# Swapping residues in a nanobody against a Cupriavidus protein

The target is a DUF2622 domain-containing protein from an unclassified Cupriavidus, possibly just one domain of it.

Target sequence: MQYLVRVTIHNGTGEEYAALHKQMEAISFHRYVRDGSTGKYSVLPDATYIGERAEDGGSIRDAVSRIAATCAPAKAAPEVFVTLSSGTWWSGLRQAA

Starting nanobody: DVQLVESGGGLVQAGGSLGLSCAASGTISDKDMMGWYRQAPGKQREMVATSITSTFATYADSAKGRFTISRDNAKNTVYLQMNSLKPEDTAVYYCNYVEFDSLRRAKFYWGQGTQVTVSS

Computed backbone of the complex, before any changes:
């Protein structure tokens, strides 16, 4: 199943978000989308991720919540939103290098 | 209060295998995270593998395909199977336990570490 995940670390620093991006990548959630017609990648805004996994959405939410909490351990629980994606449309995104 | 006891470290030749284990005791939950970090001389401690949930694990790029983390919740023990070892895997390996409080904030606990030395 394809999921879209959005995370907010309240008052998060650049270093905390960099750690989050690295750990999300490690569980197959990417900050980019591939254009099927060009093969090029566009960067999703902020801490927004898309990925393919077999687990249910609740399991995804729980894992991401734990990851984000370890990235900013002195801060309150991060906000985590998980939804199924049946299609994607975008405009104005930067191209990934 | 959480206590962690690592075992399984030692000297091994390059290309060899080694299994680490870490038993947790005290006030523990099978819903908390456990994992393995390592620190080589002159370097910062880095994540190697983490059991995020009972069904989710993550690995550093340097460990993918060679190392496997597993967890036995009945024994509150986490394992790291290390295969195809390289001299650059030489480090002190630390067991890590992450407790989440009622505000879902993370608190880290560490073992004393076990030395792994990979000779060429």
């Amino acid at each position: 199943m394809q999921y879209l995940v959005r995370v907010t670390i309240h008052n998060g620093t650049g270093e905390e978000y960099a750690a989050l991006h690295k750990q999300m990548e490690a569980i197959s959630f990417h900050r980019y989308v591939r254009d099927g017609s060009t093969g090029k990648y566009s960067v999703l805004p902020d801490a927004t991720y898309i990925g393919e996994r077999a687990e249910d959405g609740g399991s995804i939410r729980d894992a991401v919540s734990r990851i984000a909490a370890t990235c900013a351990p002195a801060k309150a629980a991060p906000e985590v939103f998980v939804t199924l994606s049946s299609g994607t449309w975008w405009s104005g995104l930067r191209q990934a290098a | 209060d959480v206590q962690l006891v690592e075992s399984g470290g030692g000297l091994v030749q390059a290309g060899g295998s080694l299994g680490l284990s870490c038993a947790a005791s005290g006030t523990i939950s099978d819903k908390d995270m456990m994992g393995w970090y390592r620190q080589a001389p002159g370097k910062q401690r880095e994540m190697v593998a983490t059991s995020i949930t009972s069904t989710f694990a993550t690995y550093a790029d340097s460990a993918k395909g060679r190392f496997t983390i597993s967890r036995d919740n009945a024994k509150n023990t986490v394992y790291l199977q290390m295969n195809s070892l390289k001299p650059e895997d030489t480090a002190v390996y630390y067991c890590n336990y992450v407790e989440f409080d009622s505000l879902r904030r993370a608190k880290f606990y560490w073992g004393q570490g076990t030395q792994v030395t990979v000779s060429s």

The site spans two helical stretches of the target, Q23 to I27 and S59 to T70, along with strand residue R53 and loop residues E55, P73, K75 and A77. Nothing here has been tested in a laboratory: all structures and binding effects are a model's predictions.

Numbering runs sequentially along each chain, with no antibody scheme. Swaps are always in the nanobody, whose binding loops are CDR1, CDR2 and CDR3. Each mutant is made from and compared with the baseline, the best design so far.

## 1. K31G and Y59F

Problem: What follows from K31G in CDR1 together with Y59F in CDR2?

Solution: The mutant is predicted to bind more tightly and becomes the baseline. Position 31 hydrogen-bonds to target R66 through its backbone, which glycine still does. Position 59 has no steady contact before or after, and binder M33 stops packing on R66. Removing a positive charge near an arginine may help, but neither swap is isolated.

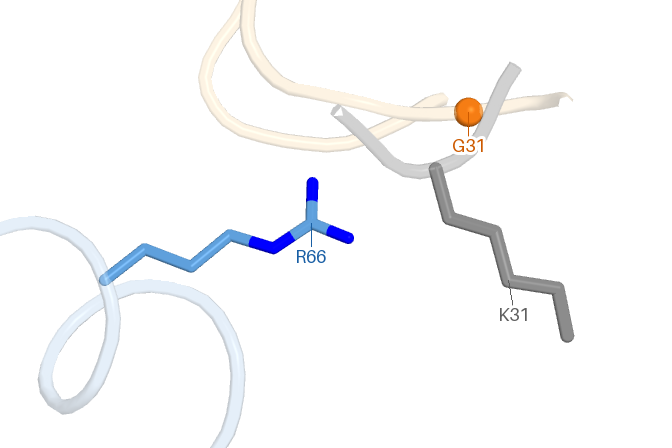
K31G beside target R66, with the old side chain gray, the new one orange and target residues blue, as in all close-ups. These views use one predicted model apiece and draw its polar contacts as dashes; the text goes by what most predictions agree on, which may be fewer bonds.

## 2. I52M and A106Q

Problem: How does the nanobody fare with I52M in CDR2 and A106Q in CDR3?

Solution: It is expected to be a far weaker binder, and the baseline stays. I52 packs against target A63, R66 and I67, and A106 against A69 and T70. The mutant cannot be placed reliably, perhaps because these spots lack room for longer side chains.

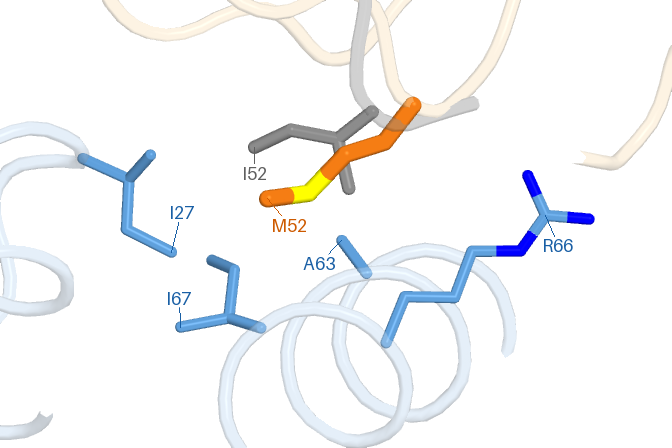
I52M with target I27, A63, R66 and I67.

## 3. T53E and F56Y

Problem: What do T53E and F56Y, both in CDR2, do to binding?

Solution: The mutant is predicted to bind much more weakly and is dropped. In the baseline, T53 rests on target A63 and R66, and F56 on target I27, R53, E55, I60 and A63. No trustworthy pose emerges. A new charge or hydroxyl may be costly to bury on this partly nonpolar surface.

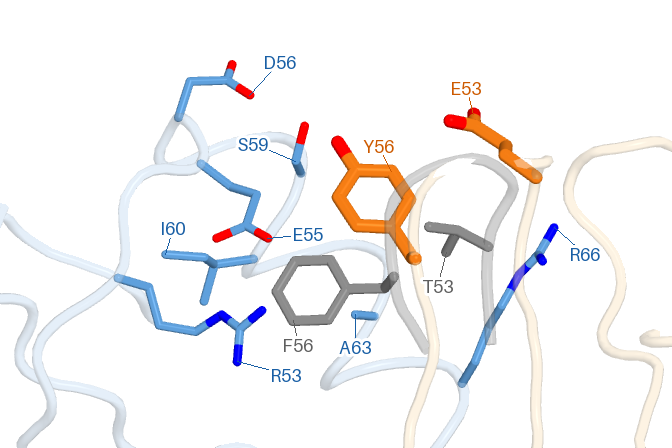
F56Y and T53E with target R53, E55, I60, A63 and R66.

## 4. F56V and T58A

Problem: What happens when CDR2 takes F56V and T58A?

Solution: This mutant is expected to be a stronger binder, so both swaps carry forward. V56 packs on target E55, S59 and A63, giving up the ring's contacts with I27, R53 and I60. A58 packs on target A26, where threonine donated a hydrogen bond to the backbone. Binder F59 gains a backbone-to-backbone hydrogen bond with A26, suggesting that smaller side chains let CDR2 settle closer.

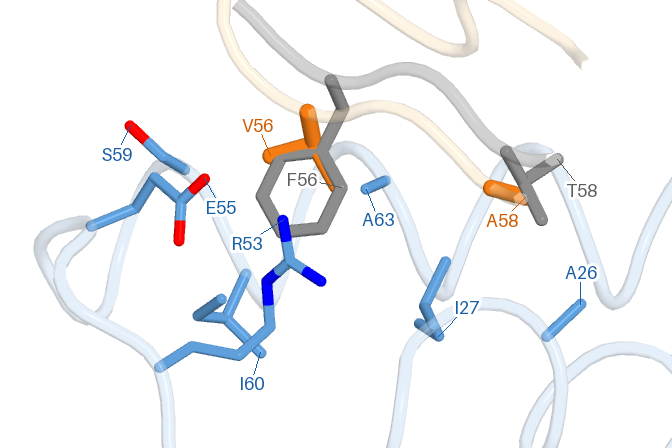
F56V and T58A with target A26, I27, E55, S59 and A63.

## 5. M33D and R105E

Problem: What is the effect of M33D in CDR1 and R105E in CDR3?

Solution: Predicted binding is far weaker, and neither swap is kept. Baseline M33 lies against target T70, and R105 against A74 and K75. The mutant's position is uncertain. Aspartate is a poor substitute for methionine's greasy chain, which may outweigh any attraction between the new glutamate and K75.

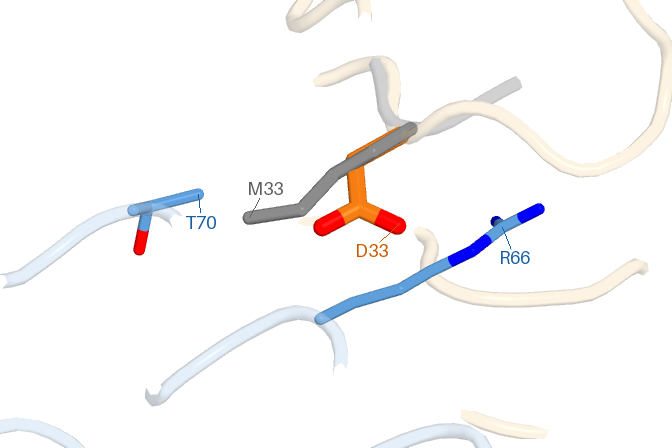
M33D with target R66 and T70.

## 6. I52V and A106P

Problem: How do I52V in CDR2 and A106P in CDR3 change binding?

Solution: The mutant is predicted to bind more tightly and takes over as the baseline. V52 keeps isoleucine's packing on target A63, R66 and I67 and its backbone hydrogen bond to R66. P106 adds target A69 to alanine's contacts with T70 and P73, while binder F100 loses A69 and V56 loses target S59. Proline may fill the spot and stiffen CDR3, though valine could also contribute.

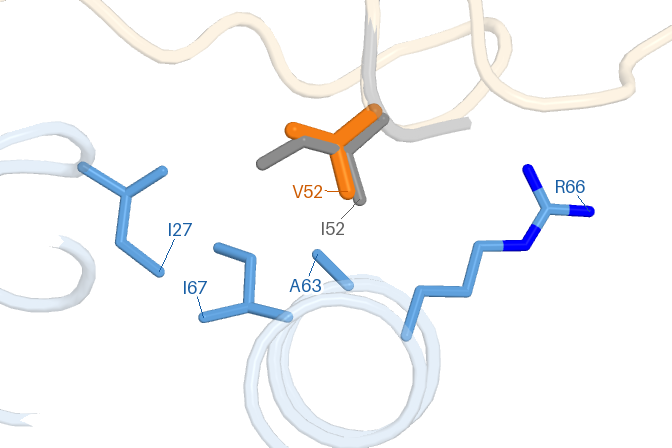
I52V with target I27, A63, R66 and I67.

## 7. D32W and A57T

Problem: What comes of D32W in CDR1 combined with A57T in CDR2?

Solution: The mutant is expected to bind about as well, and the baseline stands. Before and after, position 32 only grazes target R66, and position 57 only brushes target A26, I27 and R53. These side chains probably contribute little to the interface.

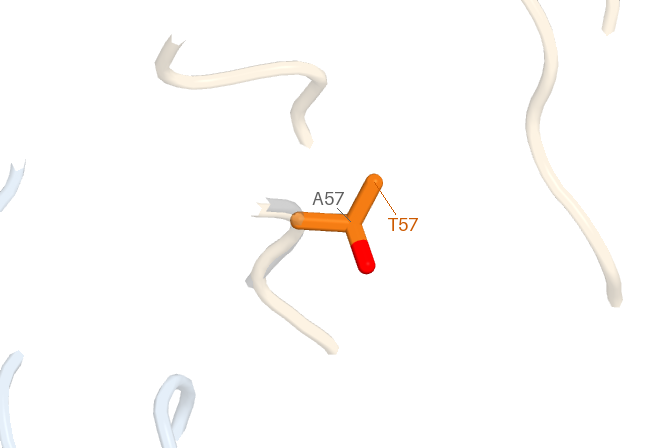
A57T, with no target residue close enough to be drawn.

## 8. R105S and P106S

Problem: How does CDR3 respond to R105S and P106S?

Solution: The result is expected to be a weaker binder and is set aside. Position 105 merely trades a faint contact with target K75 for one with P73. S106 hardly reaches target A69, T70 and P73, which proline packs against. Polar, flexible serine may suit that patch poorly.

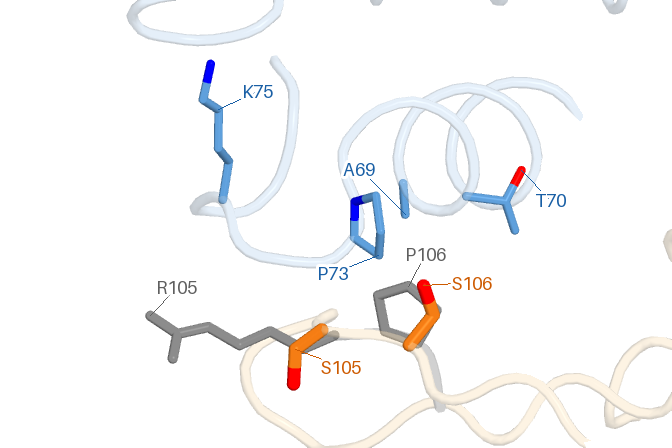
P106S and R105S with target A69, T70, P73 and K75.

## 9. F100W and R104K

Problem: What do F100W and R104K in CDR3 bring?

Solution: Predicted binding is essentially unchanged, so the baseline remains. W100 keeps phenylalanine's packing on target R66 and T70 and adds A69. K104 loses arginine's hydrogen bond to target S65 and only skims A69. A gain may offset a loss, or both may be minor.

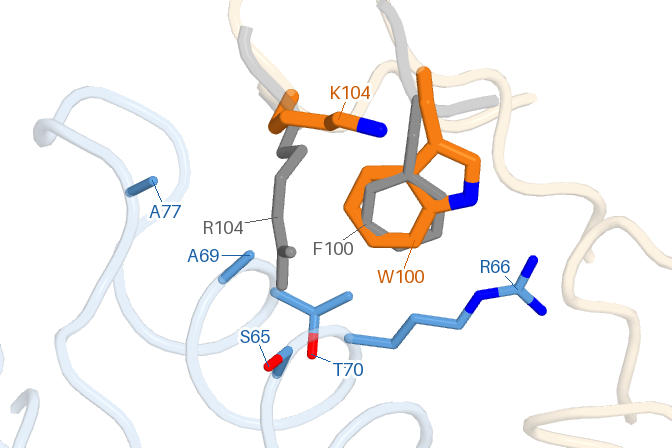
F100W and R104K with target S65, R66, A69 and T70.

## 10. A58E and F59G

Problem: What happens with the neighboring CDR2 swaps A58E and F59G?

Solution: This mutant is predicted to bind far more weakly and is discarded. Both baseline residues engage target A26, A58 by packing and F59 by backbone hydrogen bonding. The model finds no dependable arrangement for the mutant. Glutamate could crowd A26, and glycine could loosen the backbone that bonds to it.

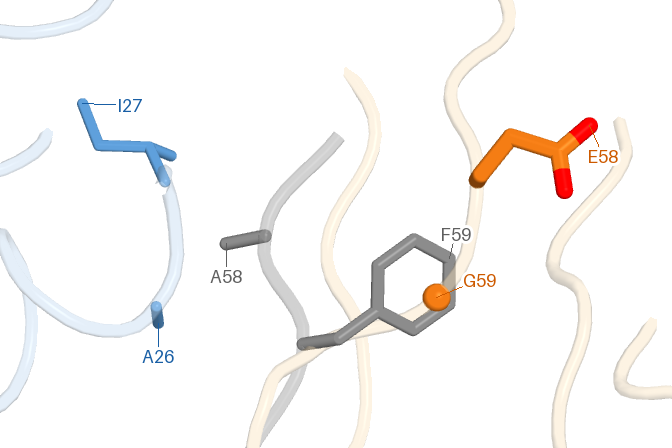
A58E and F59G with target A26 and I27.

## 11. V56T and F100V

Problem: How does the design do with V56T in CDR2 and F100V in CDR3?

Solution: It is expected to be a much weaker binder, leaving the baseline in place. V56 ordinarily packs on target E55 and A63, and F100 on R66 and T70, but the mutant has no convincing pose. Threonine turns a methyl into a hydroxyl and valine removes a broad ring, so both patches may lose nonpolar cover.

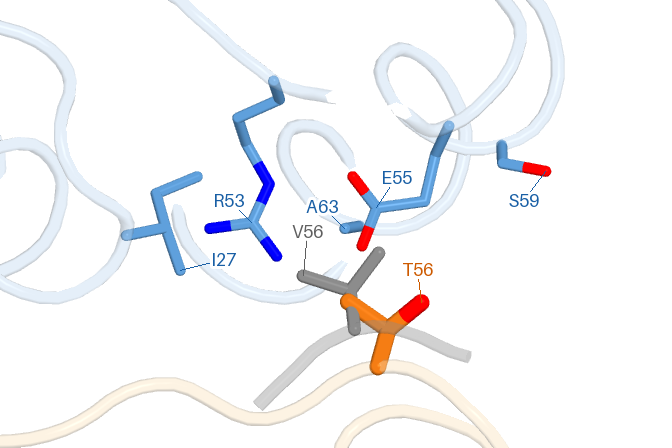
V56T with target I27, R53, E55, S59 and A63.

## 12. V52R and F59L

Problem: What results from V52R and F59L in CDR2?

Solution: Binding is predicted to be far weaker, and the mutant is dropped. Baseline V52 sits against target A63, R66 and I67, while F59 bonds to A26 through its backbone. The mutant's placement is unresolved. Arginine is the likelier cause, bringing bulk and positive charge next to R66, though leucine is not tested alone.

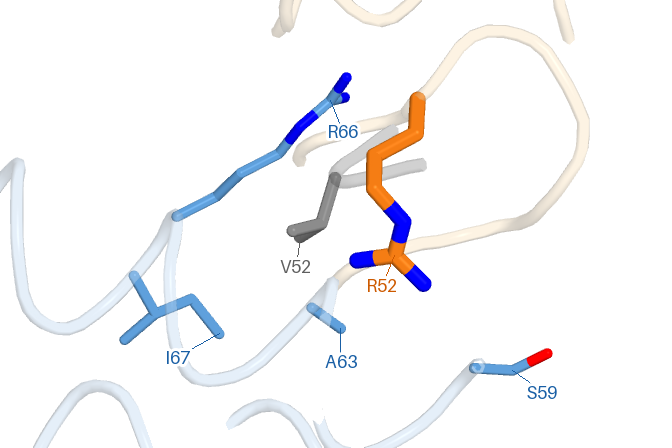
V52R with target S59, A63, R66 and I67.

## 13. T53D and V56L

Problem: What do T53D and V56L do in CDR2?

Solution: The mutant is predicted to bind more weakly and is not kept. D53 forms a salt bridge with target R66, replacing threonine's packing on D62, A63 and R66. L56 keeps target A63 but exchanges E55 for I27 and R53. Binder V52 loses its backbone hydrogen bond to R66, so the salt bridge may come at the expense of the loop's fit.

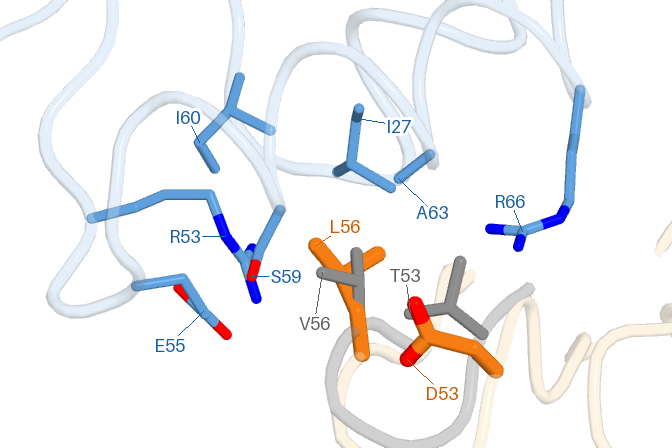
V56L and T53D with target I27, R53, E55, A63 and R66.

## 14. F100L and F108L

Problem: What follows when CDR3 takes F100L and F108L?

Solution: A far weaker binder is expected, and the baseline holds. The pose shifts: position 100 moves from target R66 and T70 to D62 and R66, and position 108 from T70 and P73 to A69 and T70. Binder M33, Y37 and M47 gain contacts with target I67, T70 and Q23, respectively. However, V52 loses both its packing and its hydrogen bond with R66, and T53 leaves target A63. At least one ring probably helps orient the nanobody.

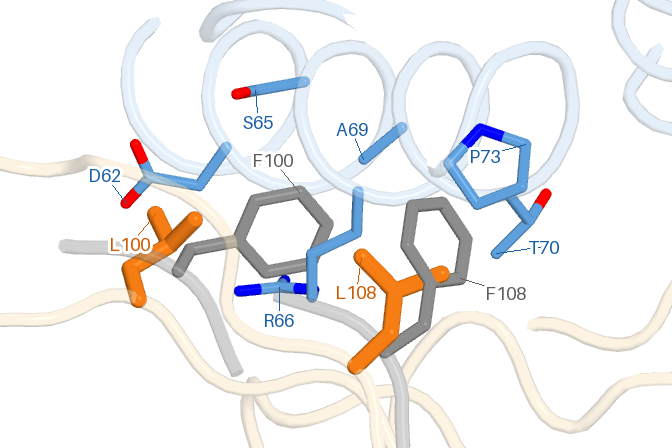
F100L and F108L with target D62, R66, A69, T70 and P73.

## 15. T55S and A57L

Problem: How do T55S and A57L in CDR2 affect binding?

Solution: The mutant is predicted to bind about as tightly, and the baseline is retained. Position 55 stays in marginal contact with target E55 and S59, now also grazing R53. L57, like alanine, scarcely meets target A26, I27 and R53. Both seem peripheral.

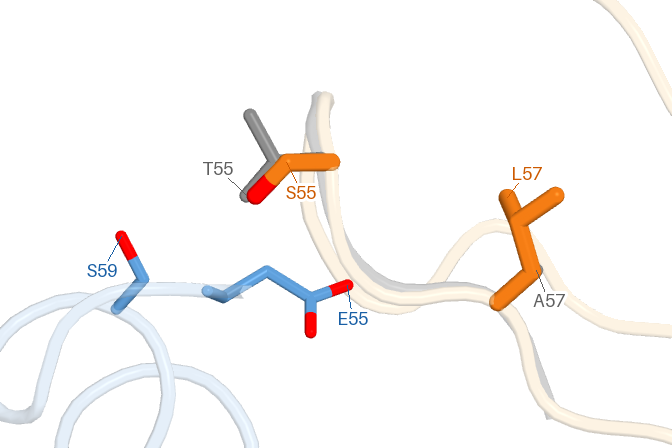
A57L and T55S with target E55 and S59.

## 16. P106A and F108Q

Problem: What is the effect of P106A and F108Q in CDR3?

Solution: Expected binding is about the same, so neither swap carries forward. A106 keeps only target A69 from proline's patch, and Q108 just brushes T70 where phenylalanine packs on T70 and P73. Binder F100 shifts from T70 to A69. The contacts do not explain this tolerance, but it points to F100 as the more important ring in mutant 14.

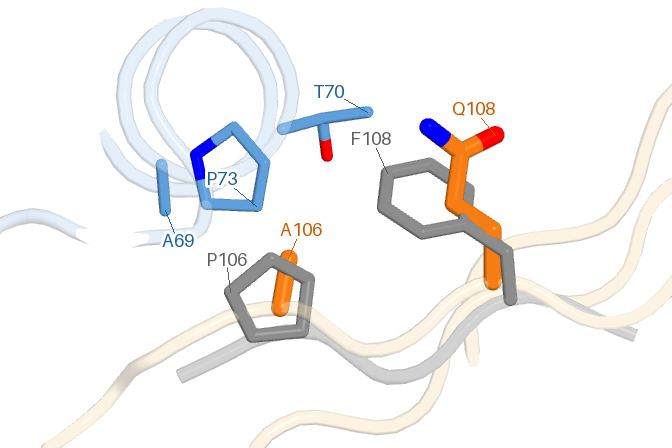
P106A and F108Q with target A69, T70 and P73.

## 17. F59P and R104S

Problem: How does the nanobody fare with F59P in CDR2 and R104S in CDR3?

Solution: It is predicted to bind more weakly, and the baseline stays. Proline has no backbone NH, and the hydrogen bond from position 59 to target A26 disappears. Binder A58 also leaves A26, and framework K64 loses its hydrogen bond to target E25's backbone, although M47 gains Q23. S104 loses arginine's bond to target S65, a loss mutant 9 tolerates, making proline the likelier cause.

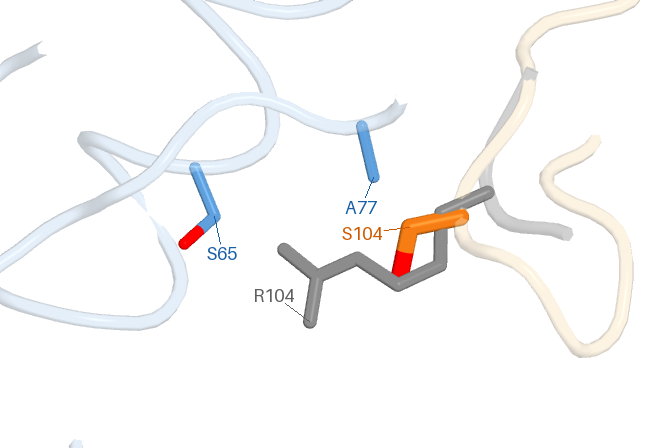
R104S with target S65 and A77.

## 18. T53D and R104K

Problem: What happens when T53D in CDR2 is paired with R104K in CDR3?

Solution: The mutant is expected to be a weaker binder and is set aside. D53 only grazes target A63 and R66, with neither threonine's packing nor a salt bridge. K104 again lacks the hydrogen bond to target S65. Since mutant 9 tolerates R104K, albeit alongside F100W, suspicion falls mainly on aspartate.

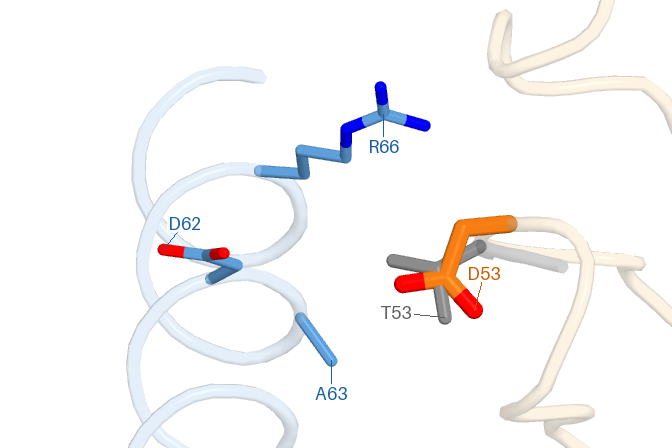
T53D with target D62, A63 and R66.

## The best design and what the target wants

The best design is mutant 6, carrying K31G, I52V, F56V, T58A, Y59F and A106P. It is predicted to bind far more tightly than the starting nanobody, with a confidently modelled interface.

Final sequence: DVQLVESGGGLVQAGGSLGLSCAASGTISDGDMMGWYRQAPGKQREMVATSVTSTVAAFADSAKGRFTISRDNAKNTVYLQMNSLKPEDTAVYYCNYVEFDSLRRPKFYWGQGTQVTVSS

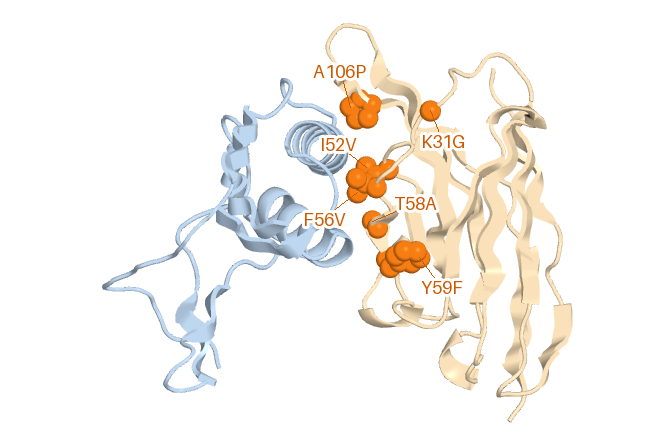
The final complex, with the target pale blue, the nanobody pale orange and side chains that differ from the start as orange spheres.

Since swaps come in pairs, individual preferences are inferences. The predictions favor compact, uncharged side chains against the target helix around A63 and R66: valine at binder positions 52 and 56, and threonine at 53. They favor preserving the backbone hydrogen bonds from binder 31 and 52 to R66. At the other helix, A58 and F59 suit target A26, with framework K64 bonding to E25.

Around target R66, A69 and T70, the predictions favor M33, an aromatic ring at binder 100, and proline or alanine at 106. Binder positions 32, 55, 57, 104 and 108 appear more forgiving.

The changes to avoid are long side chains at binder 52, acids at 33, 53 or 58, hydroxyls at 56, polar residues at 106, glycine or proline at 59, and loss of the ring at 100. Even beside target R66, the predictions favor close packing and intact backbone bonds over an added opposite charge.